Engineer: How does a small helical binder grip a surface where exposed hydrocarbon sits right beside charged glutamates? That is the problem posed by this site on a DUF1203 domain-containing protein from Actinomycetes.

The target sequence is MDVRAVPAEVLAGLRRADDAGRARAAETTEAGGHPLRCCLTRARPGDRIVLLSYAPLLRWAAETGCDPGPYLETGPVFVHAEPCAGHPGGWPAGFHGGHRVLRAYSADGRILGGRIGEPEELPLIAAELLADPANAVLHVRAVEYGCFLHEVRRA

The starting 73-residue minibinder is GFDLEEIKEFKEFLKKEFGSYGDKVYKALKLRIYKKIAEKRGLKENVDESNVSYEEFKEFLEQYIKIFEFLSQ

Predicted complex (target, then binder):
Amino acid sequence: MDVRAVPAEVLAGLRRADDAGRARAAETTEAGGHPLRCCLTRARPGDRIVLLSYAPLLRWAAETGCDPGPYLETGPVFVHAEPCAGHPGGWPAGFHGGHRVLRAYSADGRILGGRIGEPEELPLIAAELLADPANAVLHVRAVEYGCFLHEVRRA
Amino acid sequence: GFDLEEIKEFKEFLKKEFGSYGDKVYKALKLRIYKKIAEKRGLKENVDESNVSYEEFKEFLEQYIKIFEFLSQ
């Protein structure tokens, strides 16, 4: 499986103007703990972070030429304020602190369904979903707030 | 639990794929297989190590092995 953080070149653009067209101010987190979508780690106390508006299906649409239509979503993601090492690949152990939804999308950017699992179940649920070729990409999302966390694709 | 060579090999695969998280993923896989067995039996009783069929568990385990092999290509 291909577990993807938000790519560094996408983040460079988002740091200048996010998907809501705004330049966002960085801050230093005192408590840490924010799930960082640039590297799929949790912020440490003292990290410089920024909250950006992000639309993951815009990137899918740019890659595939599809029109997601009304399924297009924009929402908040925390990232490091400065470029970081990114995510080296693989399932991000320790990143998911609670249950998540894996939302399945067709190649055309349509929602095909979603499954909720505990952190340890998520790789298994992702594998089951991606074994069906109708599911072109998965989004891992928080349940209560619905925020996007990362993609999962076939390798 | 079951002590099959296939289970040992798959646990080693999970350790390579997920590091120390691999043990937690395997424990979750067992519970997920038990749920699938319960669904196949008609969803009226919980399934656990005390009442699971060895052959039923192996059947579902091999499906996961095939899925992960497919996704690793």
């Amino acid at each position: 499986m291909d577990v993807r953080a938000v790519p560094a070149e996408v983040l460079a653009g988002l740091r200048r103007a996010d998907d809501a067209g705004r330049a966002r101010a960085a801050e230093t987190t005192e408590a840490g703990g924010h799930p960082l979508r640039c590297c799929l780690t949790r912020a440490r106390p003292g990290d410089r972070i920024v909250l950006l508006s992000y639309a993951p299906l815009l990137r899918w649409a740019a890659e595939t030429g599809c029109d997601p239509g009304p399924y297009l979503e924009t929402g908040p993601v925390f990232v490091h304020a400065e470029p970081c090492a990114g995510h080296p690949g693989g399932w991000p152990a320790g990143f998911h602190g609670g249950h998540r939804v894996l939302r399945a999308y067709s190649a055309d950017g349509r929602i095909l369904g979603g499954r909720i699992g505990e952190p340890e179940e998520l790789p298994l649920i992702a594998a089951e979903l991606l074994a069906d070729p109708a599911n072109a990409v998965l989004h891992v999302r928080a349940v209560e707030y619905g925020c996007f966390l990362h993609e999962v694709r076939r390798a | 639990g079951f002590d099959l060579e296939e289970i040992k090999e798959f646990k080693e695969f999970l350790k390579k794929e997920f590091g120390s998280y691999g043990d937690k993923v395997y424990k979750a896989l067992k519970l997920r297989i038990y749920k699938k067995i319960a669904e196949k039996r008609g969803l009226k009783e919980n399934v656990d190590e005390s009442n699971v069929s060895y052959e039923e568990f192996k059947e579902f385990l091999e499906q996961y092995i095939k899925i992960f092999e497919f996704l690793s290509q």

Analyst: All the structures and outcomes here are computed, not measured. Each variant is compared with the baseline, the best design so far.

Engineer: The binder's Val25 rests on target Leu124. Does Val25→Met strengthen predicted binding?

Analyst: No, it roughly matches the baseline, which stays. Methionine also reaches target Pro123, but binder Tyr21 loses target Ala93, so the small shifts may cancel.

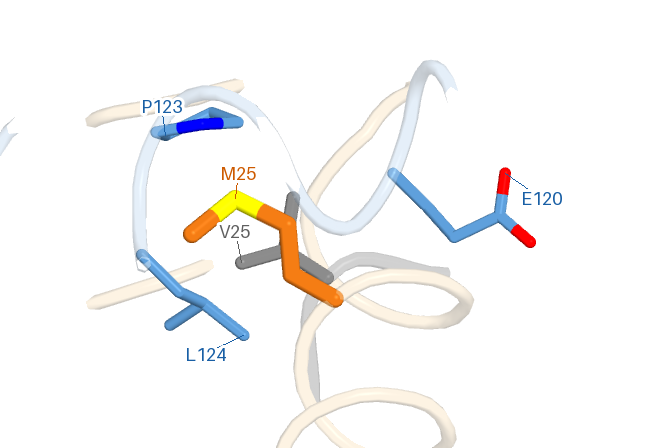
Val25→Met near target Glu120, Pro123 and Leu124, with the old side chain gray, the new orange and the target blue. Each close-up shows one of several predicted models, with close polar atoms joined by dashes; the description keeps to bonds found in a majority of the models.

Engineer: Binder Arg32 forms salt bridges with target Glu121 and Glu128 and lies against Leu124. How would you classify Val25→Thr + Arg32→Trp?

Analyst: Strongly affinity-reducing in the prediction, with no reliable bound arrangement. Losing the positive charge or putting a hydroxyl beside the target's leucine could each be responsible.

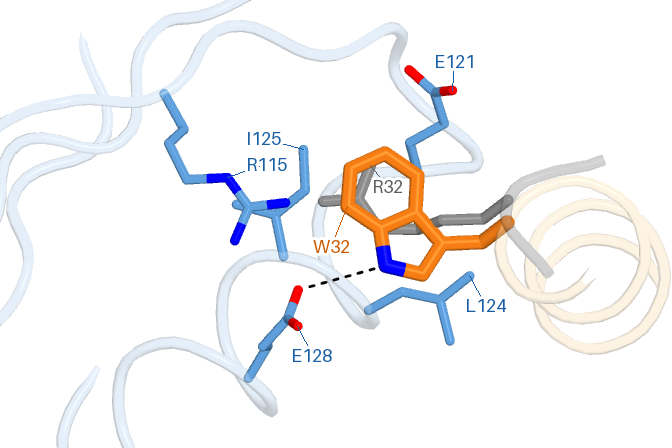
Arg32→Trp with target Arg115, Glu121, Leu124 and Glu128.

Engineer: Phe18, in a binder loop, touches target Trp91 and Pro123. Is Phe18→Tyr an upgrade?

Analyst: No, a predicted downgrade. Tyrosine keeps the same partners, while binder Tyr21 loses target Ala93. The added hydroxyl may suit this nonpolar patch poorly.

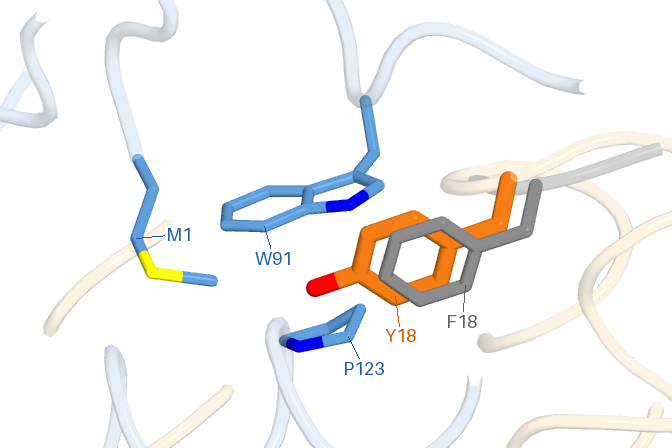
Phe18→Tyr with target Met1, Trp91 and Pro123.

Engineer: Binder Ile7 has no lasting target contact, and Phe70 grazes target Leu130 and Arg154. Does Ile7→Val + Phe70→Tyr leave affinity intact?

Analyst: Predicted affinity actually increases, making this the baseline. Tyr70 settles against target Arg154, plausibly because a ring with a polar tip suits arginine. Val7 stays off the interface, though its contribution can't be excluded.

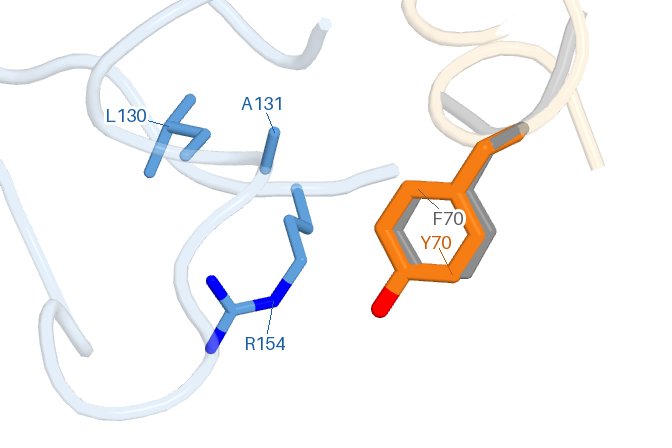
Phe70→Tyr with target Leu130, Ala131 and Arg154.

Engineer: Binder Lys40 makes no consistent contact, while Ile67 covers target Ala127 and Ala131. What's the likely effect of Lys40→Ser + Ile67→Asp?

Analyst: Likely a large loss, and the complex cannot be modelled with confidence. I suspect the aspartate, since burying a charge against alanines near target Glu128 is costly, but it isn't tested alone.

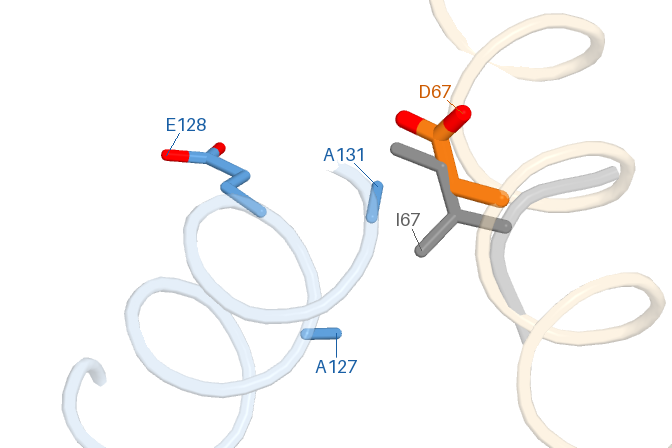
Ile67→Asp with target Ala127, Glu128 and Ala131.

Engineer: Binder Phe18 sits on target Trp91 and Pro123, and Tyr70 on Arg154. Does Phe18→Tyr + Tyr70→Met bring stronger binding?

Analyst: No, predicted binding weakens. Tyr18 keeps those partners, and Met70 meets target Ala131 instead of Arg154. Phe18→Tyr was already unfavorable alone, so methionine's share is unclear.

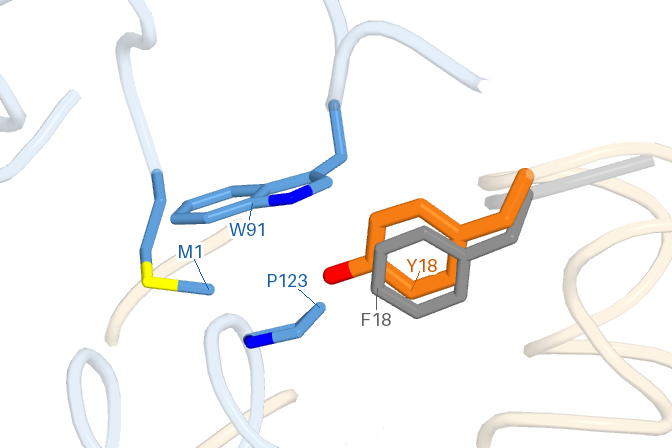
Phe18→Tyr with target Met1, Trp91 and Pro123.

Engineer: Binder Leu29 meets target Leu124, and Gln73 has no regular partner. Where does Leu29→Tyr + Gln73→Tyr fall?

Analyst: It is predicted to reduce affinity sharply, leaving no dependable binding geometry. Tyrosine may be too bulky where leucine meets leucine, although the terminal edit could also matter.

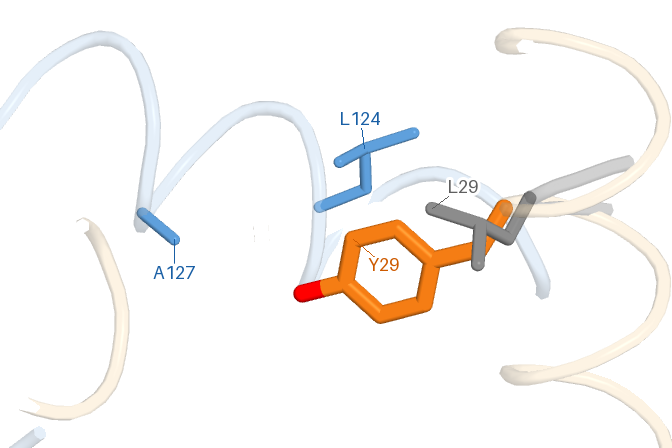
Leu29→Tyr with target Leu124 and Ala127.

Engineer: Binder Tyr21 contacts target Ala93 and Glu120 and hydrogen-bonds to the backbone of Pro119 and Glu120. Gln63 stays clear of the target. Is Tyr21→Ile + Gln63→Gly an upgrade?

Analyst: No, a modelled downgrade. Ile21 only brushes target Trp91, and binder Ala28 and Arg32 lose target Glu121. The missing ring may loosen this end, and glycine may destabilize the binder's third helix.

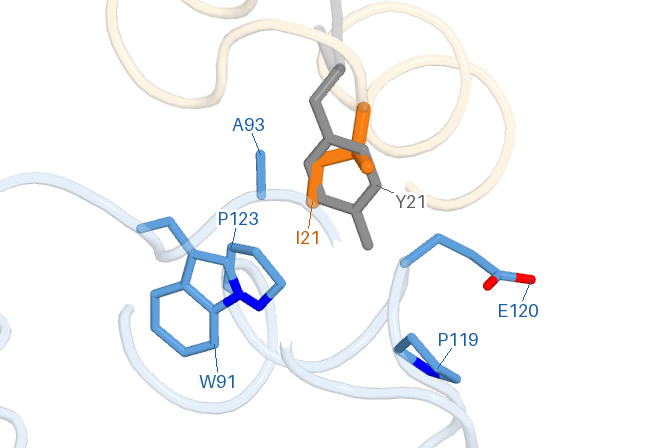
Tyr21→Ile with target Trp91, Ala93, Pro119 and Glu120.

Engineer: Starting from that same tyrosine and the unengaged Gln73, does Tyr21→Ser + Gln73→Lys preserve affinity?

Analyst: No, predicted affinity drops. Ser21 holds no contact, and Lys73 merely skims target Ala155. Serine is probably too short to replace the ring, though the edits aren't separated.

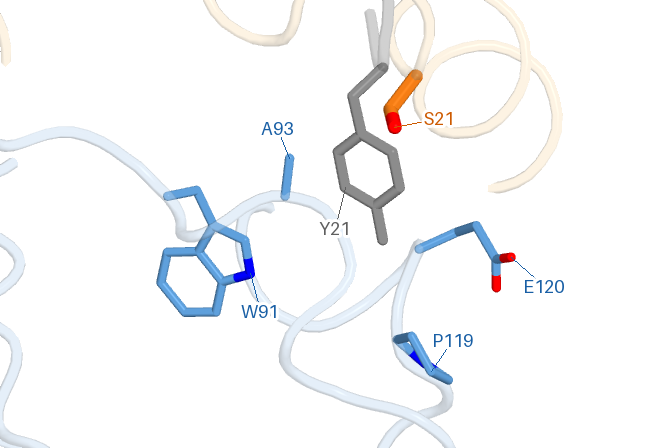
Tyr21→Ser with target Trp91, Ala93, Pro119 and Glu120.

Engineer: What should we expect from Tyr21→Ser + Ile67→Asp, which changes the binder's contacts around target Glu120 and Ala127?

Analyst: Likely a severe loss, with no trustworthy placement of the binder. Both variants carrying Asp67 fare this way, which strengthens the suspicion against it.

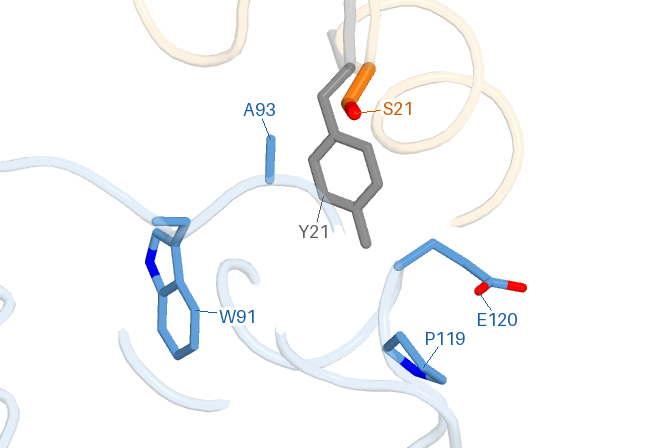
Tyr21→Ser beside target Trp91, Ala93, Pro119 and Glu120.

Engineer: Binder Phe68 lies on target Leu124 and Ala127, and Leu71 on Met1, Ala127, Leu130 and Arg154. Does Phe68→Ser + Leu71→Asp tighten binding?

Analyst: No, predicted binding is far weaker, and the binder's position becomes uncertain. Together the edits replace much of the third helix's hydrophobic face with groups that prefer water, which probably explains it.

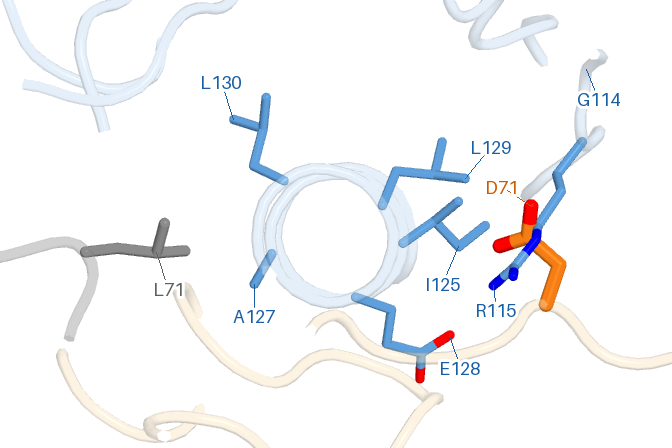
Leu71→Asp, laid onto the earlier design's pose, with target residues including Ala127, Glu128 and Leu130.

Engineer: How would you class Gln73→Ile, at the binder's free end?

Analyst: Affinity-reducing, by prediction. Isoleucine just grazes target Ala155, and the contacts don't explain the decline.

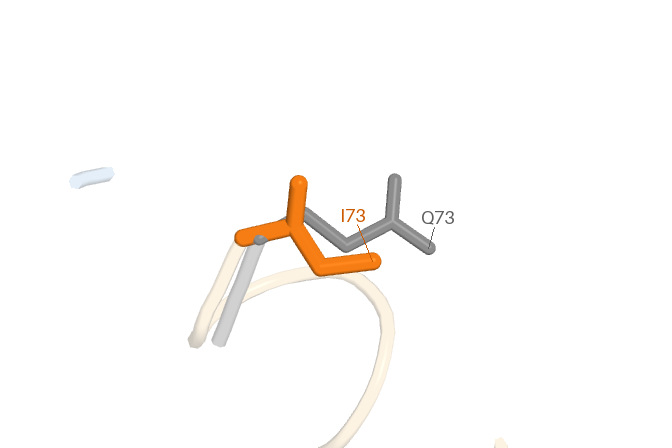
Gln73→Ile, with no target residue near enough to draw.

Engineer: Is Tyr21→Thr an upgrade on the ring that contacts target Ala93 and Glu120?

Analyst: No, a computed downgrade. Threonine scarcely reaches target Ala93, binder Ala28 loses target Glu121, and binder Lys36 loses its salt bridge to target Glu128. This lone edit suggests that the large side chain helps seat the whole second helix.

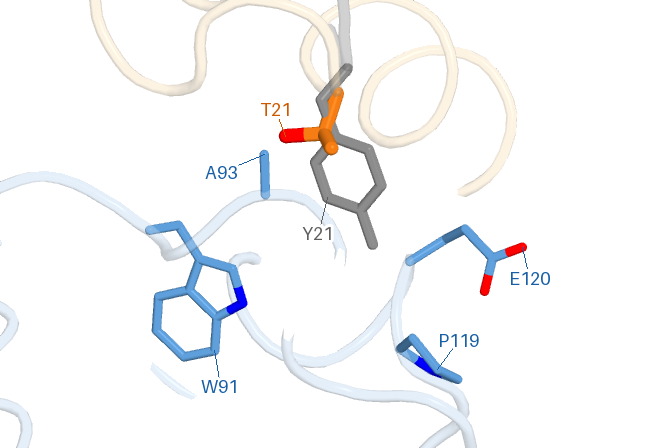
Tyr21→Thr with target Trp91, Ala93, Pro119 and Glu120.

Engineer: Does Phe18→Met, against target Trp91 and Pro123, leave affinity unchanged?

Analyst: No, predicted affinity rises, and this becomes the baseline. The partners are the same, so the contacts don't say why. Flexible, nonpolar methionine may fit them better than either ring does.

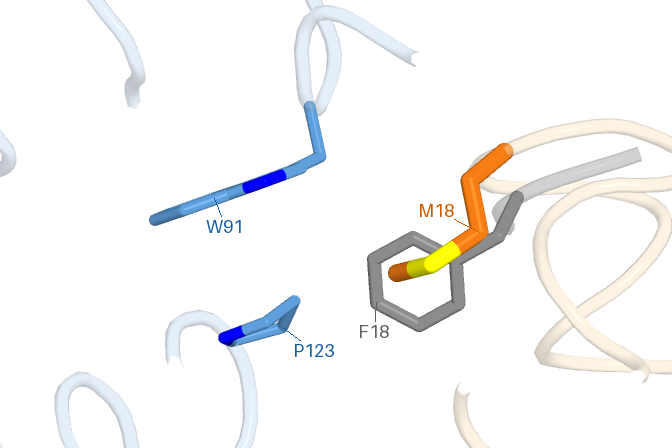
Phe18→Met with target Trp91 and Pro123.

Engineer: Binder Tyr21 now touches target Trp91 too and retains its hydrogen bonds, while Ser72 hardly reaches target Met1. What's the likely effect of Tyr21→Phe + Ser72→Asn?

Analyst: Likely a gain, and both edits carry forward. Phe21 gives up the hydrogen bonds but nestles against target Trp91, Ala93, Pro119 and Glu120. Asn72 hydrogen-bonds to the backbone of target Met1. Neither earns sole credit, but the ring seems to matter more than its hydroxyl.

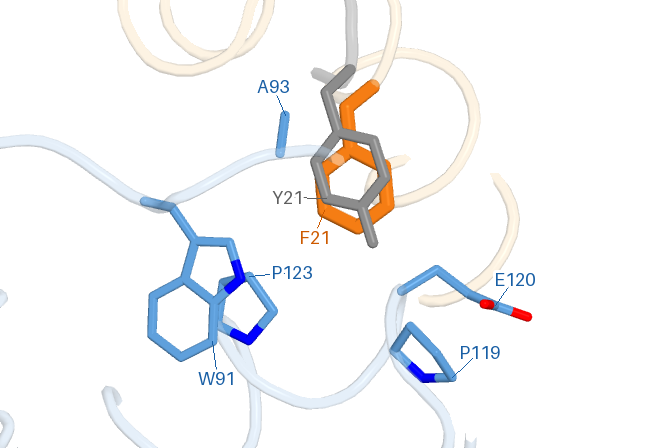
Tyr21→Phe with target Trp91, Ala93, Pro119 and Glu120.

Engineer: Binder Leu71 contacts target Met1, Ala127, Leu130 and Arg154, with backbone hydrogen bonds to Met1 and Ala155. Does Leu71→Ile strengthen binding?

Analyst: Yes, stronger binding is predicted, giving a new baseline. Isoleucine keeps those contacts except the hydrogen bond to Met1, and binder Tyr70 gains target Ala131. Its different branching may seat the helix end more snugly.

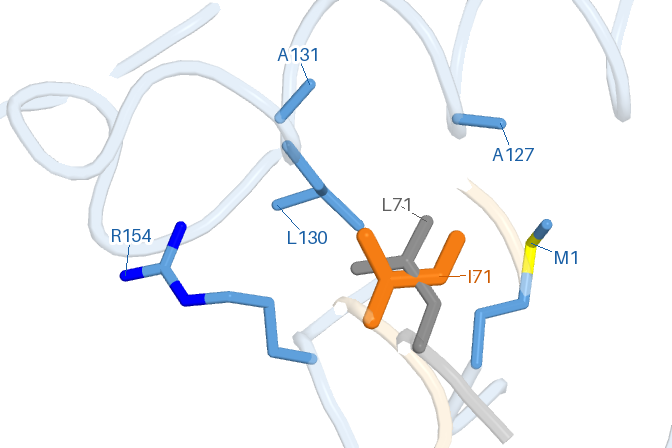
Leu71→Ile with target Met1, Ala127, Leu130 and Arg154.

Engineer: Binder Asn72 hydrogen-bonds to target Met1's backbone. How do you classify Asn72→Phe?

Analyst: Heavily affinity-reducing in the model. Phenylalanine leans on Met1 without that bond, and binder Phe68 loses its own contact with Met1. The spot appears to favor a compact polar group over bulk.

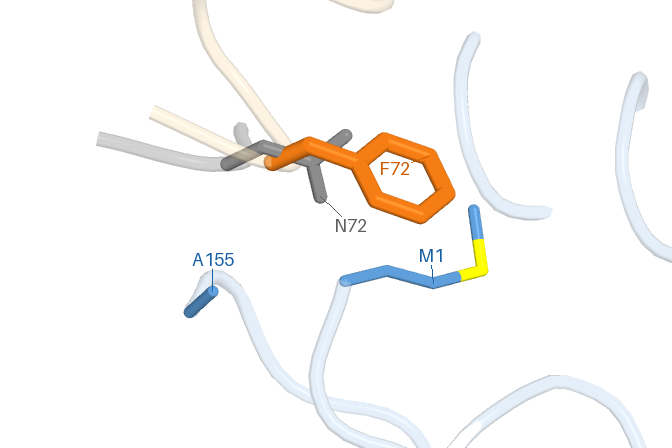
Asn72→Phe with target Met1 and Ala155.

Engineer: Binder Arg32 bridges target Glu121 and Glu128, and Tyr70 rests on target Ala131 and Arg154. Is Arg32→His + Tyr70→Ile an upgrade?

Analyst: No, a large predicted downgrade. His32 offers only a hydrogen bond to target Glu128, and Ile70 makes no lasting contact. Shorter, mostly neutral histidine probably cannot replace arginine, but either edit could drive the loss.

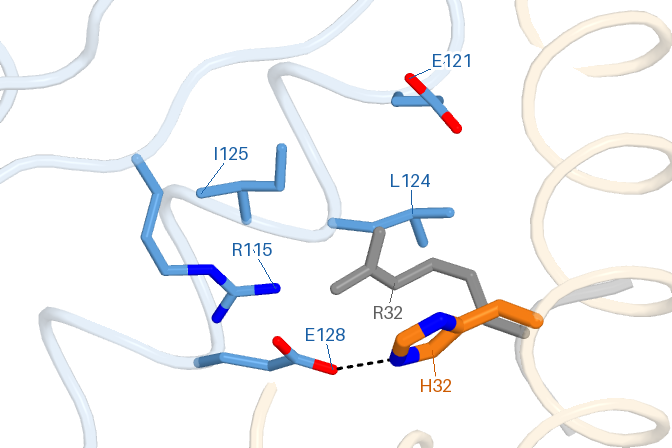
Arg32→His with target Arg115, Glu121, Leu124 and Glu128.

Engineer: Which design is best overall?

Analyst: The one carrying Ile7→Val + Phe18→Met + Tyr21→Phe + Phe70→Tyr + Leu71→Ile + Ser72→Asn. It is predicted to bind far better than the start, with a confidently modelled interface.

Its sequence is GFDLEEVKEFKEFLKKEMGSFGDKVYKALKLRIYKKIAEKRGLKENVDESNVSYEEFKEFLEQYIKIFEYINQ

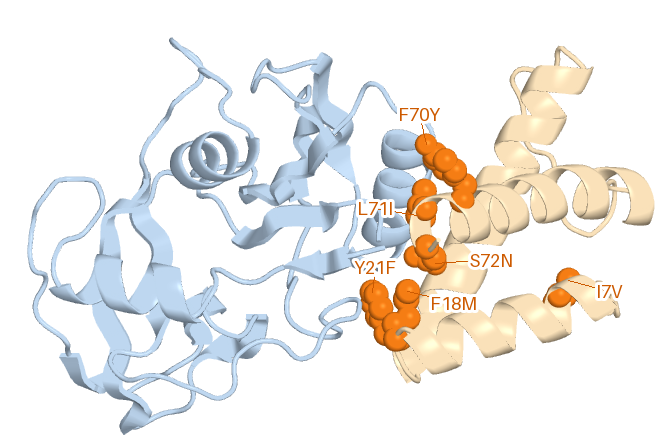
The final complex, with the target pale blue, the binder pale orange and side chains that differ from the start as orange spheres.

Engineer: What does this target want from a binder?

Analyst: The predictions favor a well-fitted hydrophobic face with specific polar partners alongside. Around target Trp91 and Pro123, they favor methionine at binder position 18 and an aromatic ring at 21. Binder Val25, Leu29, Ile67, Phe68 and Ile71 cover the nonpolar strip running through target Leu124, Ala127 and Leu130.

The favored design also keeps Arg32 between target Glu121 and Glu128, despite nearby Arg115, and the untested Tyr64 bonded to Glu128. It places Tyr70 against target Arg154 and Asn72 at target Met1's backbone.

The predictions argue against tyrosine at binder position 18, small side chains at 21, phenylalanine at 72 and isoleucine at 73. On the less direct evidence of paired edits, they also disfavor replacing Arg32, enlarging Leu29, or putting acidic or small polar residues on the hydrophobic face at 67, 68 and 71.